Q: How does a binder hold a surface of strands and loops where greasy side chains sit among charges and backbone groups that need hydrogen-bond partners? That is the problem for a nanobody against major sperm protein from Spirurina.

Target: MVLKRLGKITEERYDLKLEPVELRWSTNGGLQKVFLSNPTNVRRAIKVKCSDNHLYRVNPVYSFIEPGQVLSVDVARQNGGAKVDKMIFVTAKANKGDQNPRTLFTEGASKPMMVLPLIAT

Starting nanobody: EVQLVESGGGLVQTGDSLRLSCAASGSNVSYGIRAWFRQAPGKQRELVARVFPFGSADYADFAKVRFTISRDTAKQTVYLQMSSLRPEDTAVYYCAVRGGGDYYWGQGTQVTVSS

Computed backbone of the complex, before any changes:
């Protein structure tokens, strides 16, 4: 049985979900994963930024997140001194026809952001 | 193909607790957003709670205090712990999974709360 109409809570209340809510590291660095879930019916795109691009690498940097999709983002930290940084997920609504997520992030208009603390001790 | 089997429903009294279970079977073991919805007679199906792959949860306002969603990834099972049940909670409860696209639904389990 396929149910075509669902009672919905407003899309704004149930925006993207980031798991975990922070990443903790040793000063030796390593590789961890972060998961970004889209529980809504609105296609989204992300751009990932970091407060220290020499210390952290991320993959992917740009991506779409389809309705219902769980996206895995790899985060790698190099060996380095203890400090606190942040990873920023800039988000945008996307249309079904959009083909390149980069195009949604080329201008200076303010966009919603999600912050992931990066804590090395 | 994913199959979802709800269990744990029944007839209970106002103030009782009840734990619903939803076992998933299929090719995907650790995936998707898992959820409980409910549908009372004559009403639209509404979200109760959902749990994301790694344990974070969202709740409808009516459920925030009284209900807890959890998942056991090893058993591919999601639970809804319901406490302080009220007659207004009477509904068919459906578990669901979404890994992209629309939800896949179980058949539902009836919860009836008497005065």

A: It has to cover the nonpolar patches while replacing the water it strips from the polar ones. All structures and binding changes here are computed predictions, not observations. Numbering is sequential along each chain and follows no antibody scheme.

Q: Do histidines in place of the binder's Ile33 and Ser56, with tyrosine in place of Gly99, compromise recognition of the target?

A: Yes, predicted recognition is severely compromised. Originally, Ile33 in CDR1 rests on target Ser37 and Pro39, Ser56 in CDR2 hydrogen-bonds to target Glu19, and Gly99 in CDR3 grazes target Gly68. The new rings may crowd the interface, but the mutant has no reliable pose to show it. The starting design remains the current lead.

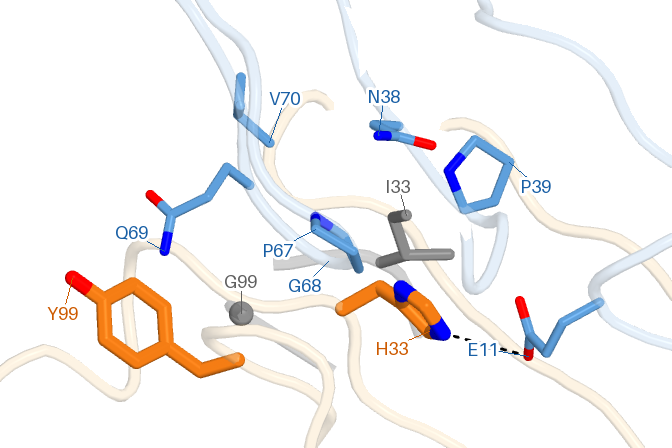
Histidine in place of Ile33 and tyrosine in place of Gly99, with old side chains gray, new ones orange, and target residues including Pro39 and Gly68 blue. In every panel, a dashed line is a polar contact in that particular model; the text follows the consensus of the predictions, so the two can differ.

Q: Is the mutant with tyrosine in place of Asp58 a stronger binder than the current lead?

A: No, it is predicted to be much weaker. Asp58 in CDR2 forms a salt bridge with target Lys17. Tyrosine removes the charge and adds a bulky ring that may not fit, though no dependable complex emerges.

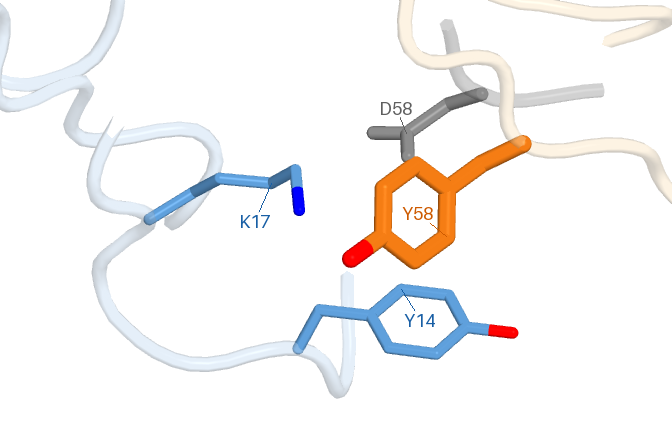
Tyrosine in place of Asp58, beside target Tyr14 and Lys17.

Q: How do lysine in place of Gly32 and glutamate in place of Tyr104 alter the interaction?

A: The modelled interaction is greatly enhanced, making this the current lead. Neither original residue holds a steady contact. Lys32 in CDR1 now brushes target Val70, while Glu104 in CDR3 still has no lasting partner. Binder Tyr31 newly settles on target Phe35, perhaps through an adjustment of CDR1, but the contacts explain the gain only partly and single out neither mutation.

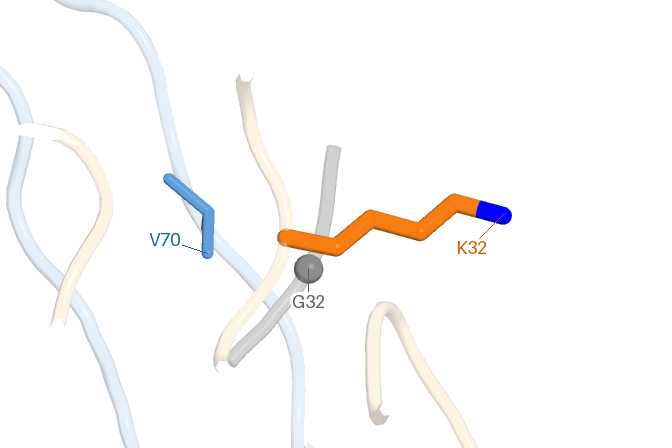
Lysine in place of Gly32, near target Val70.

Q: Does recognition suffer with isoleucine in place of Pro53, tyrosine in place of Ser56 and histidine in place of Tyr59?

A: Yes, badly, according to the prediction. In the lead's CDR2, Pro53 lies against target Val70, Ser56 fits against target Lys17 and Glu19, and Tyr59 skims target Tyr14. Tyrosine may be too long to reproduce serine's hydrogen bonding, but the mutant cannot be placed with confidence.

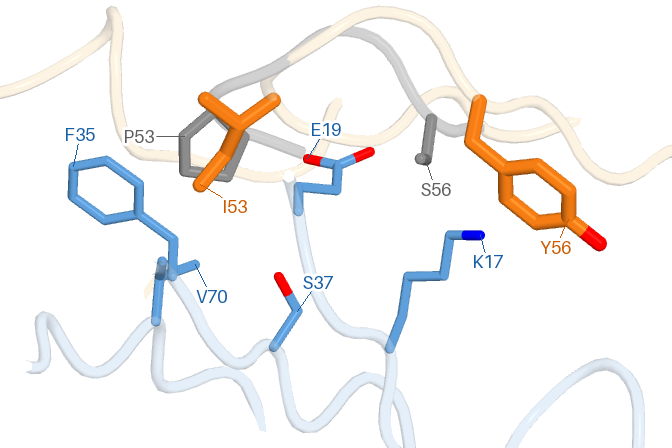
Tyrosine in place of Ser56 and isoleucine in place of Pro53, with target Lys17, Glu19 and Val70.

Q: Is binding stronger with tryptophan in place of Phe52 and phenylalanine in place of Gly101?

A: No, computed binding is far weaker. Phe52 in CDR2 nestles against target Lys17, Ser37 and Pro39, and Gly101 in CDR3 bonds backbone to backbone with target Pro67. Either enlargement could spoil a close fit; the new contacts are uncertain.

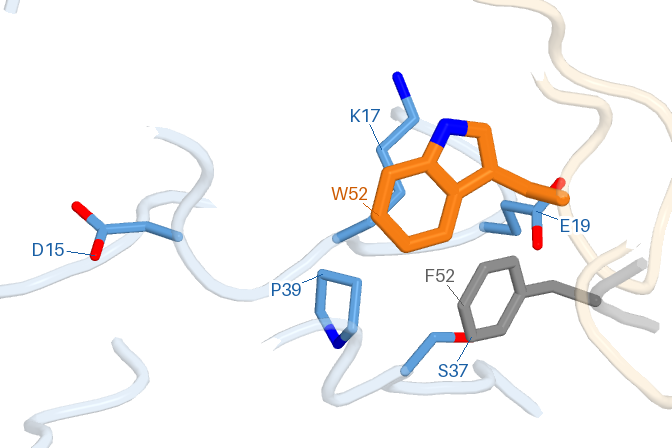
Tryptophan in place of Phe52, among target Lys17, Ser37 and Pro39.

Q: What happens to the interaction with tyrosine in place of Pro53, glycine in place of Arg98 and histidine in place of Gly99?

A: It is sharply diminished in the model. Arg98 in CDR3 hydrogen-bonds to target Asn41 and the Pro39 backbone, whereas glycine there holds nothing steadily. In a shifted pose, His99 bonds to target Thr40 and Asn41, and Tyr53 adds contacts with target Glu19 and Phe35. However, binder Gly100 and Gly101 lose their backbone bonds to target Gly68 and Pro67, and binder Tyr31 leaves target Phe35. The new contacts apparently fail to repay the losses.

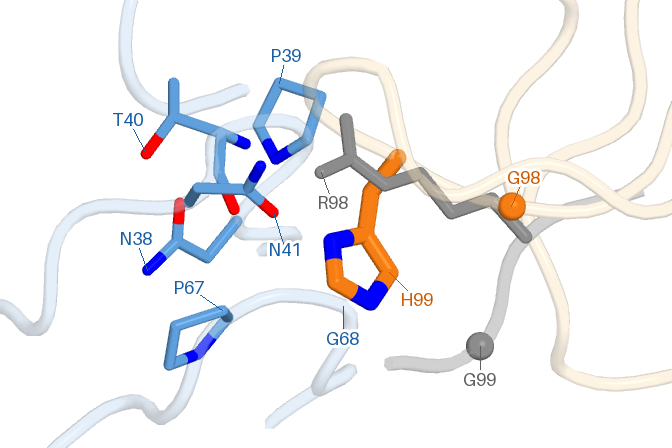
Histidine in place of Gly99 and glycine in place of Arg98 near target Pro39, Thr40 and Asn41, with the old binder overlaid on the new pose.

Q: Do leucine in place of Lys32 and isoleucine in place of Gly100 compromise recognition?

A: Yes, recognition is expected to decline. Leu32 loses lysine's faint touch on target Val70, and binder Tyr31 again leaves target Phe35. Ile100 only grazes target Pro67, giving up glycine's backbone bond to target Gly68. A branched residue may restrict the loop's shape, although either mutation could be responsible.

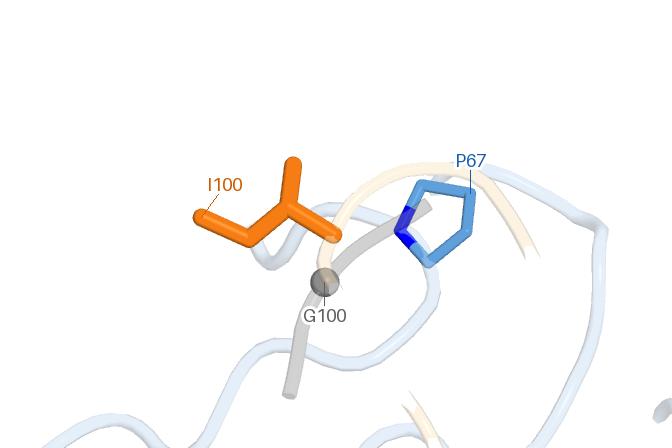
Isoleucine in place of Gly100 near target Pro67, with the old binder overlaid on the new pose.

Q: Do arginine in place of Tyr31 and threonine in place of Pro53 make a stronger binder?

A: No, a weaker one is predicted. Tyrosine's ring lies against target Phe35, which arginine merely brushes. Thr53 gains a backbone hydrogen bond to target Glu19 but loses proline's contact with target Val70. Poorer cover of this nonpolar patch is a plausible cost.

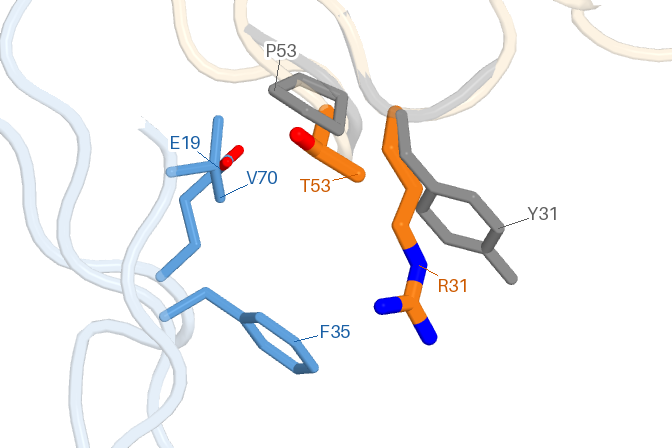
Threonine in place of Pro53 and arginine in place of Tyr31 near target Glu19, Phe35 and Val70, with the old binder overlaid on the new pose.

Q: How does the interaction change with tyrosine in place of Ile33, phenylalanine in place of Gly55 and histidine in place of Ser56?

A: The computed interaction is greatly diminished. In the lead, Gly55 and Ser56 both hydrogen-bond to target Glu19, while Ile33 meets target Ser37 and Pro39. Aromatic bulk may obstruct that close approach, but there is no trustworthy pose to inspect.

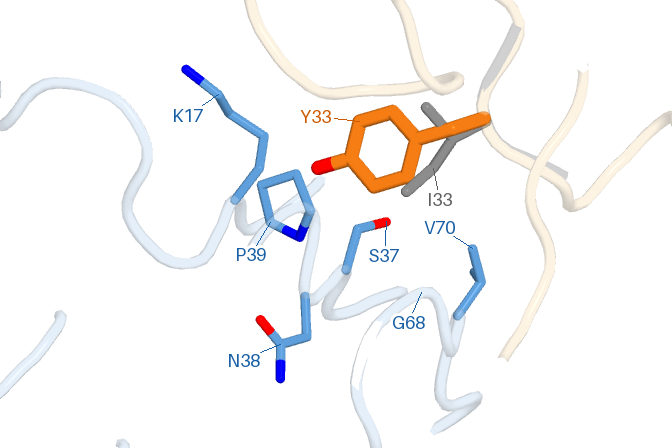
Tyrosine in place of Ile33 near target Ser37 and Pro39, with the mutant overlaid on the earlier pose.

Q: Is recognition compromised by histidines in place of Ile33 and Pro53, plus isoleucine in place of Arg98?

A: Yes, the predicted loss is large. Polar rings replace the hydrocarbon facing target Pro39 and Val70, and isoleucine's side chain cannot supply arginine's hydrogen bonds to target Pro39 and Asn41. With the bound arrangement unresolved, any of these could matter.

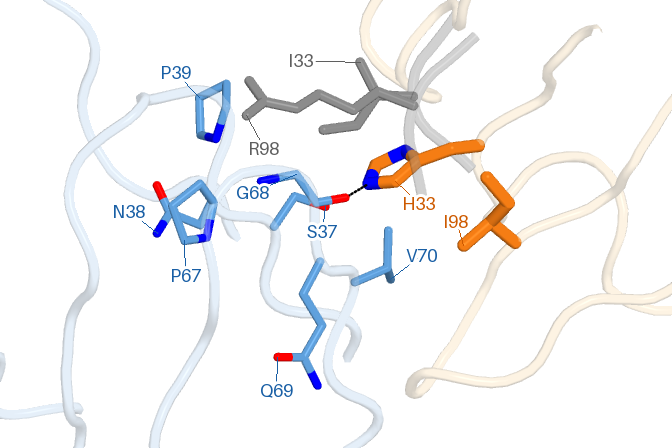
Histidine in place of Ile33 and isoleucine in place of Arg98, with target Ser37, Pro39 and Gly68.

Q: Is the mutant with leucine in place of Phe54 stronger than the current lead?

A: Yes, it is predicted to bind more strongly, and it becomes the lead. Leucine keeps this CDR2 position's backbone bond to target Glu19 and its packing against target Glu19 and Phe35, and adds target Pro20. Its branched shape probably fits there better than a flat ring.

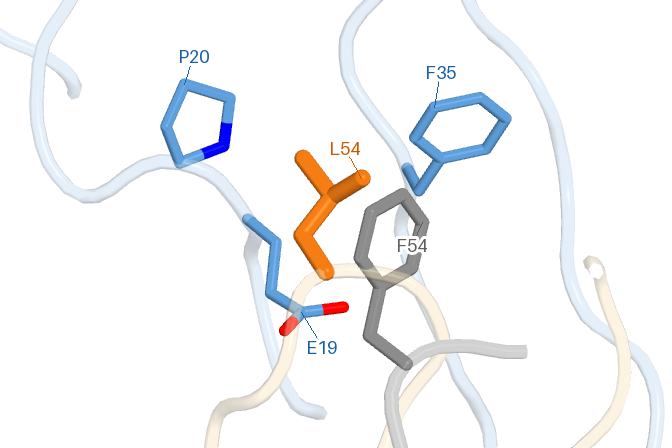
Leucine in place of Phe54, with target Glu19, Pro20 and Phe35.

Q: How does glycine in place of Pro53 alter the interaction?

A: The modelled interaction is much diminished. Glycine, which has the backbone NH that proline lacks, gains a hydrogen bond to target Glu19. But the pose shifts, and binder positions 53 and 33 both lose target Val70. That packing seems worth more than the added bond, and glycine may also loosen the loop.

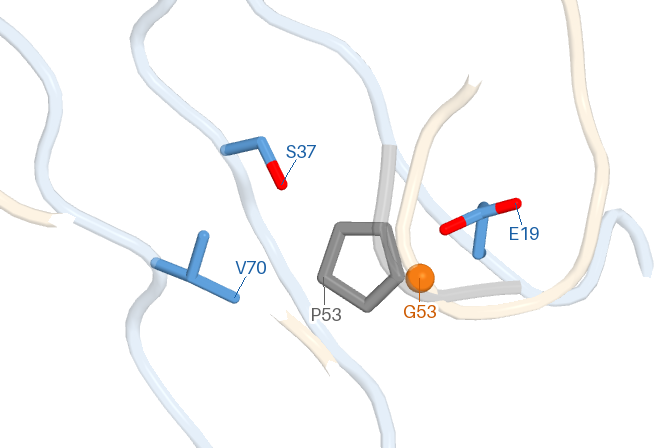
Glycine in place of Pro53, with target Glu19, Ser37 and Val70.

Q: Do valine in place of Pro53 and alanine in place of Leu54 impair recognition?

A: Yes, predicted recognition falls. Val53 keeps target Val70 while adding target Phe35 and a backbone bond to target Glu19. Ala54 retains its own backbone bond but no longer reaches target Pro20 or Phe35, making it the likelier cause.

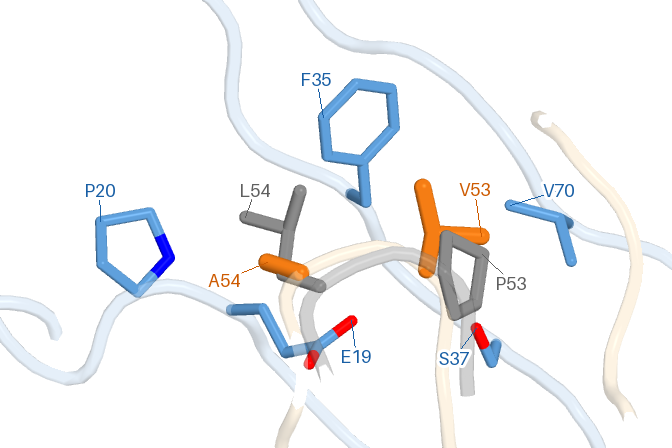
Valine in place of Pro53 and alanine in place of Leu54, with target Glu19, Pro20, Phe35 and Val70.

Q: Does lysine in place of Asp58 give a stronger binder?

A: No, expected binding is far weaker. In the current lead, Asp58 rests against target Tyr14. Lysine's length, or repulsion from target Arg13 and Lys17, could interfere, though no reliable pose confirms either.

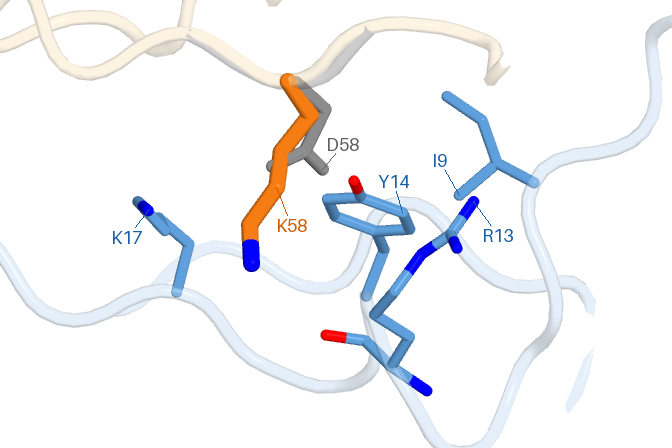
Lysine in place of Asp58 near target Arg13, Tyr14 and Lys17, with the mutant overlaid on the earlier pose.

Q: What does glutamine in place of Ile33 do to the interaction?

A: It diminishes the computed interaction. Glutamine keeps target Pro39 and hydrogen-bonds to the backbones of target Asn38 and Gly68, but loses isoleucine's packing with target Ser37 and Val70. The bonds probably do not offset that loss and the cost of taking an amide out of water.

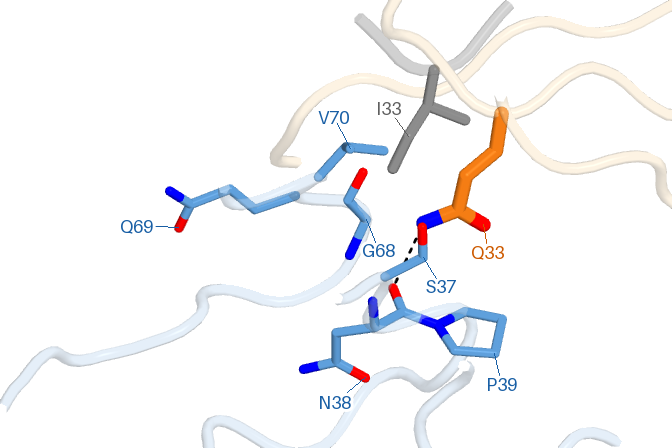
Glutamine in place of Ile33, with target Asn38, Pro39, Gly68 and Val70.

Q: Do valine in place of Pro53, asparagine in place of Asp58 and alanine in place of Gly101 compromise recognition?

A: No, predicted recognition improves, and this becomes the current lead. Val53 again adds target Glu19 and Phe35 while keeping Val70. Asn58 stays against target Tyr14, and Ala101 trades glycine's backbone bond to target Pro67 for a light touch. As the pose shifts, binder Arg50 gains a salt bridge with target Glu11 and binder Arg98 bonds to the target's Thr40 backbone, while binder Gly100 loses its bond to target Gly68. No single mutation can be credited.

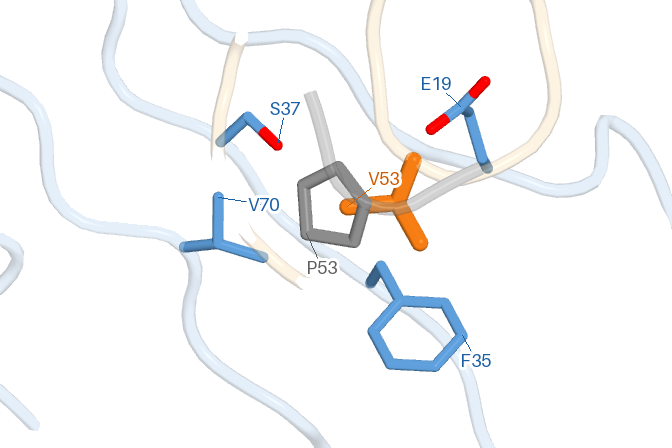
Valine in place of Pro53, with target Glu19, Phe35 and Val70.

Q: Which design is best overall?

A: This last lead, predicted to bind far better than the start. It carries Lys32, Val53, Leu54, Asn58, Ala101 and Glu104, and its interface is modelled with confidence.

Final nanobody: EVQLVESGGGLVQTGDSLRLSCAASGSNVSYKIRAWFRQAPGKQRELVARVFVLGSANYADFAKVRFTISRDTAKQTVYLQMSSLRPEDTAVYYCAVRGGADYEWGQGTQVTVSS

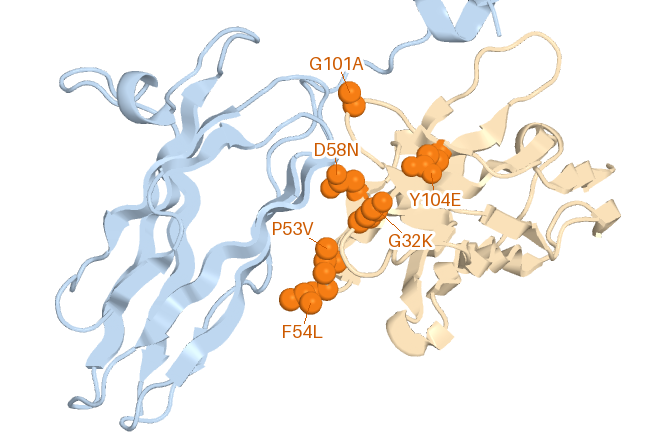
The final complex, with the target pale blue, the binder pale orange and side chains that differ from the start as orange spheres.

Q: What does this target want from a binder?

A: The predictions favor close-fitting nonpolar cover for target Pro20, Phe35, Pro39 and Val70, supplied by the binder's aromatic Tyr31 and Phe52 and branched Ile33, Val53 and Leu54. They favor a compact CDR2 whose backbone from 53 to 56, helped by the Ser56 hydroxyl, hydrogen-bonds to target Glu19. Binder Arg50 pairs with target Glu11, and binder Arg98 holds the target loop from Pro39 to Asn41. Binder position 58 appears to suit a short polar residue, with negative charge optional. Lys32 and Glu104 are favored as a pair, for unclear reasons.

On the binder, the predictions discourage tyrosine or lysine at 58, glycine at 53 and glutamine at 33. Added bulk at 52, 55, 56, 99 or 100, or a ring at 101, also fares poorly, though that evidence comes only from combined mutations. Extra hydrogen bonds seem a poor trade here when they cost nonpolar packing.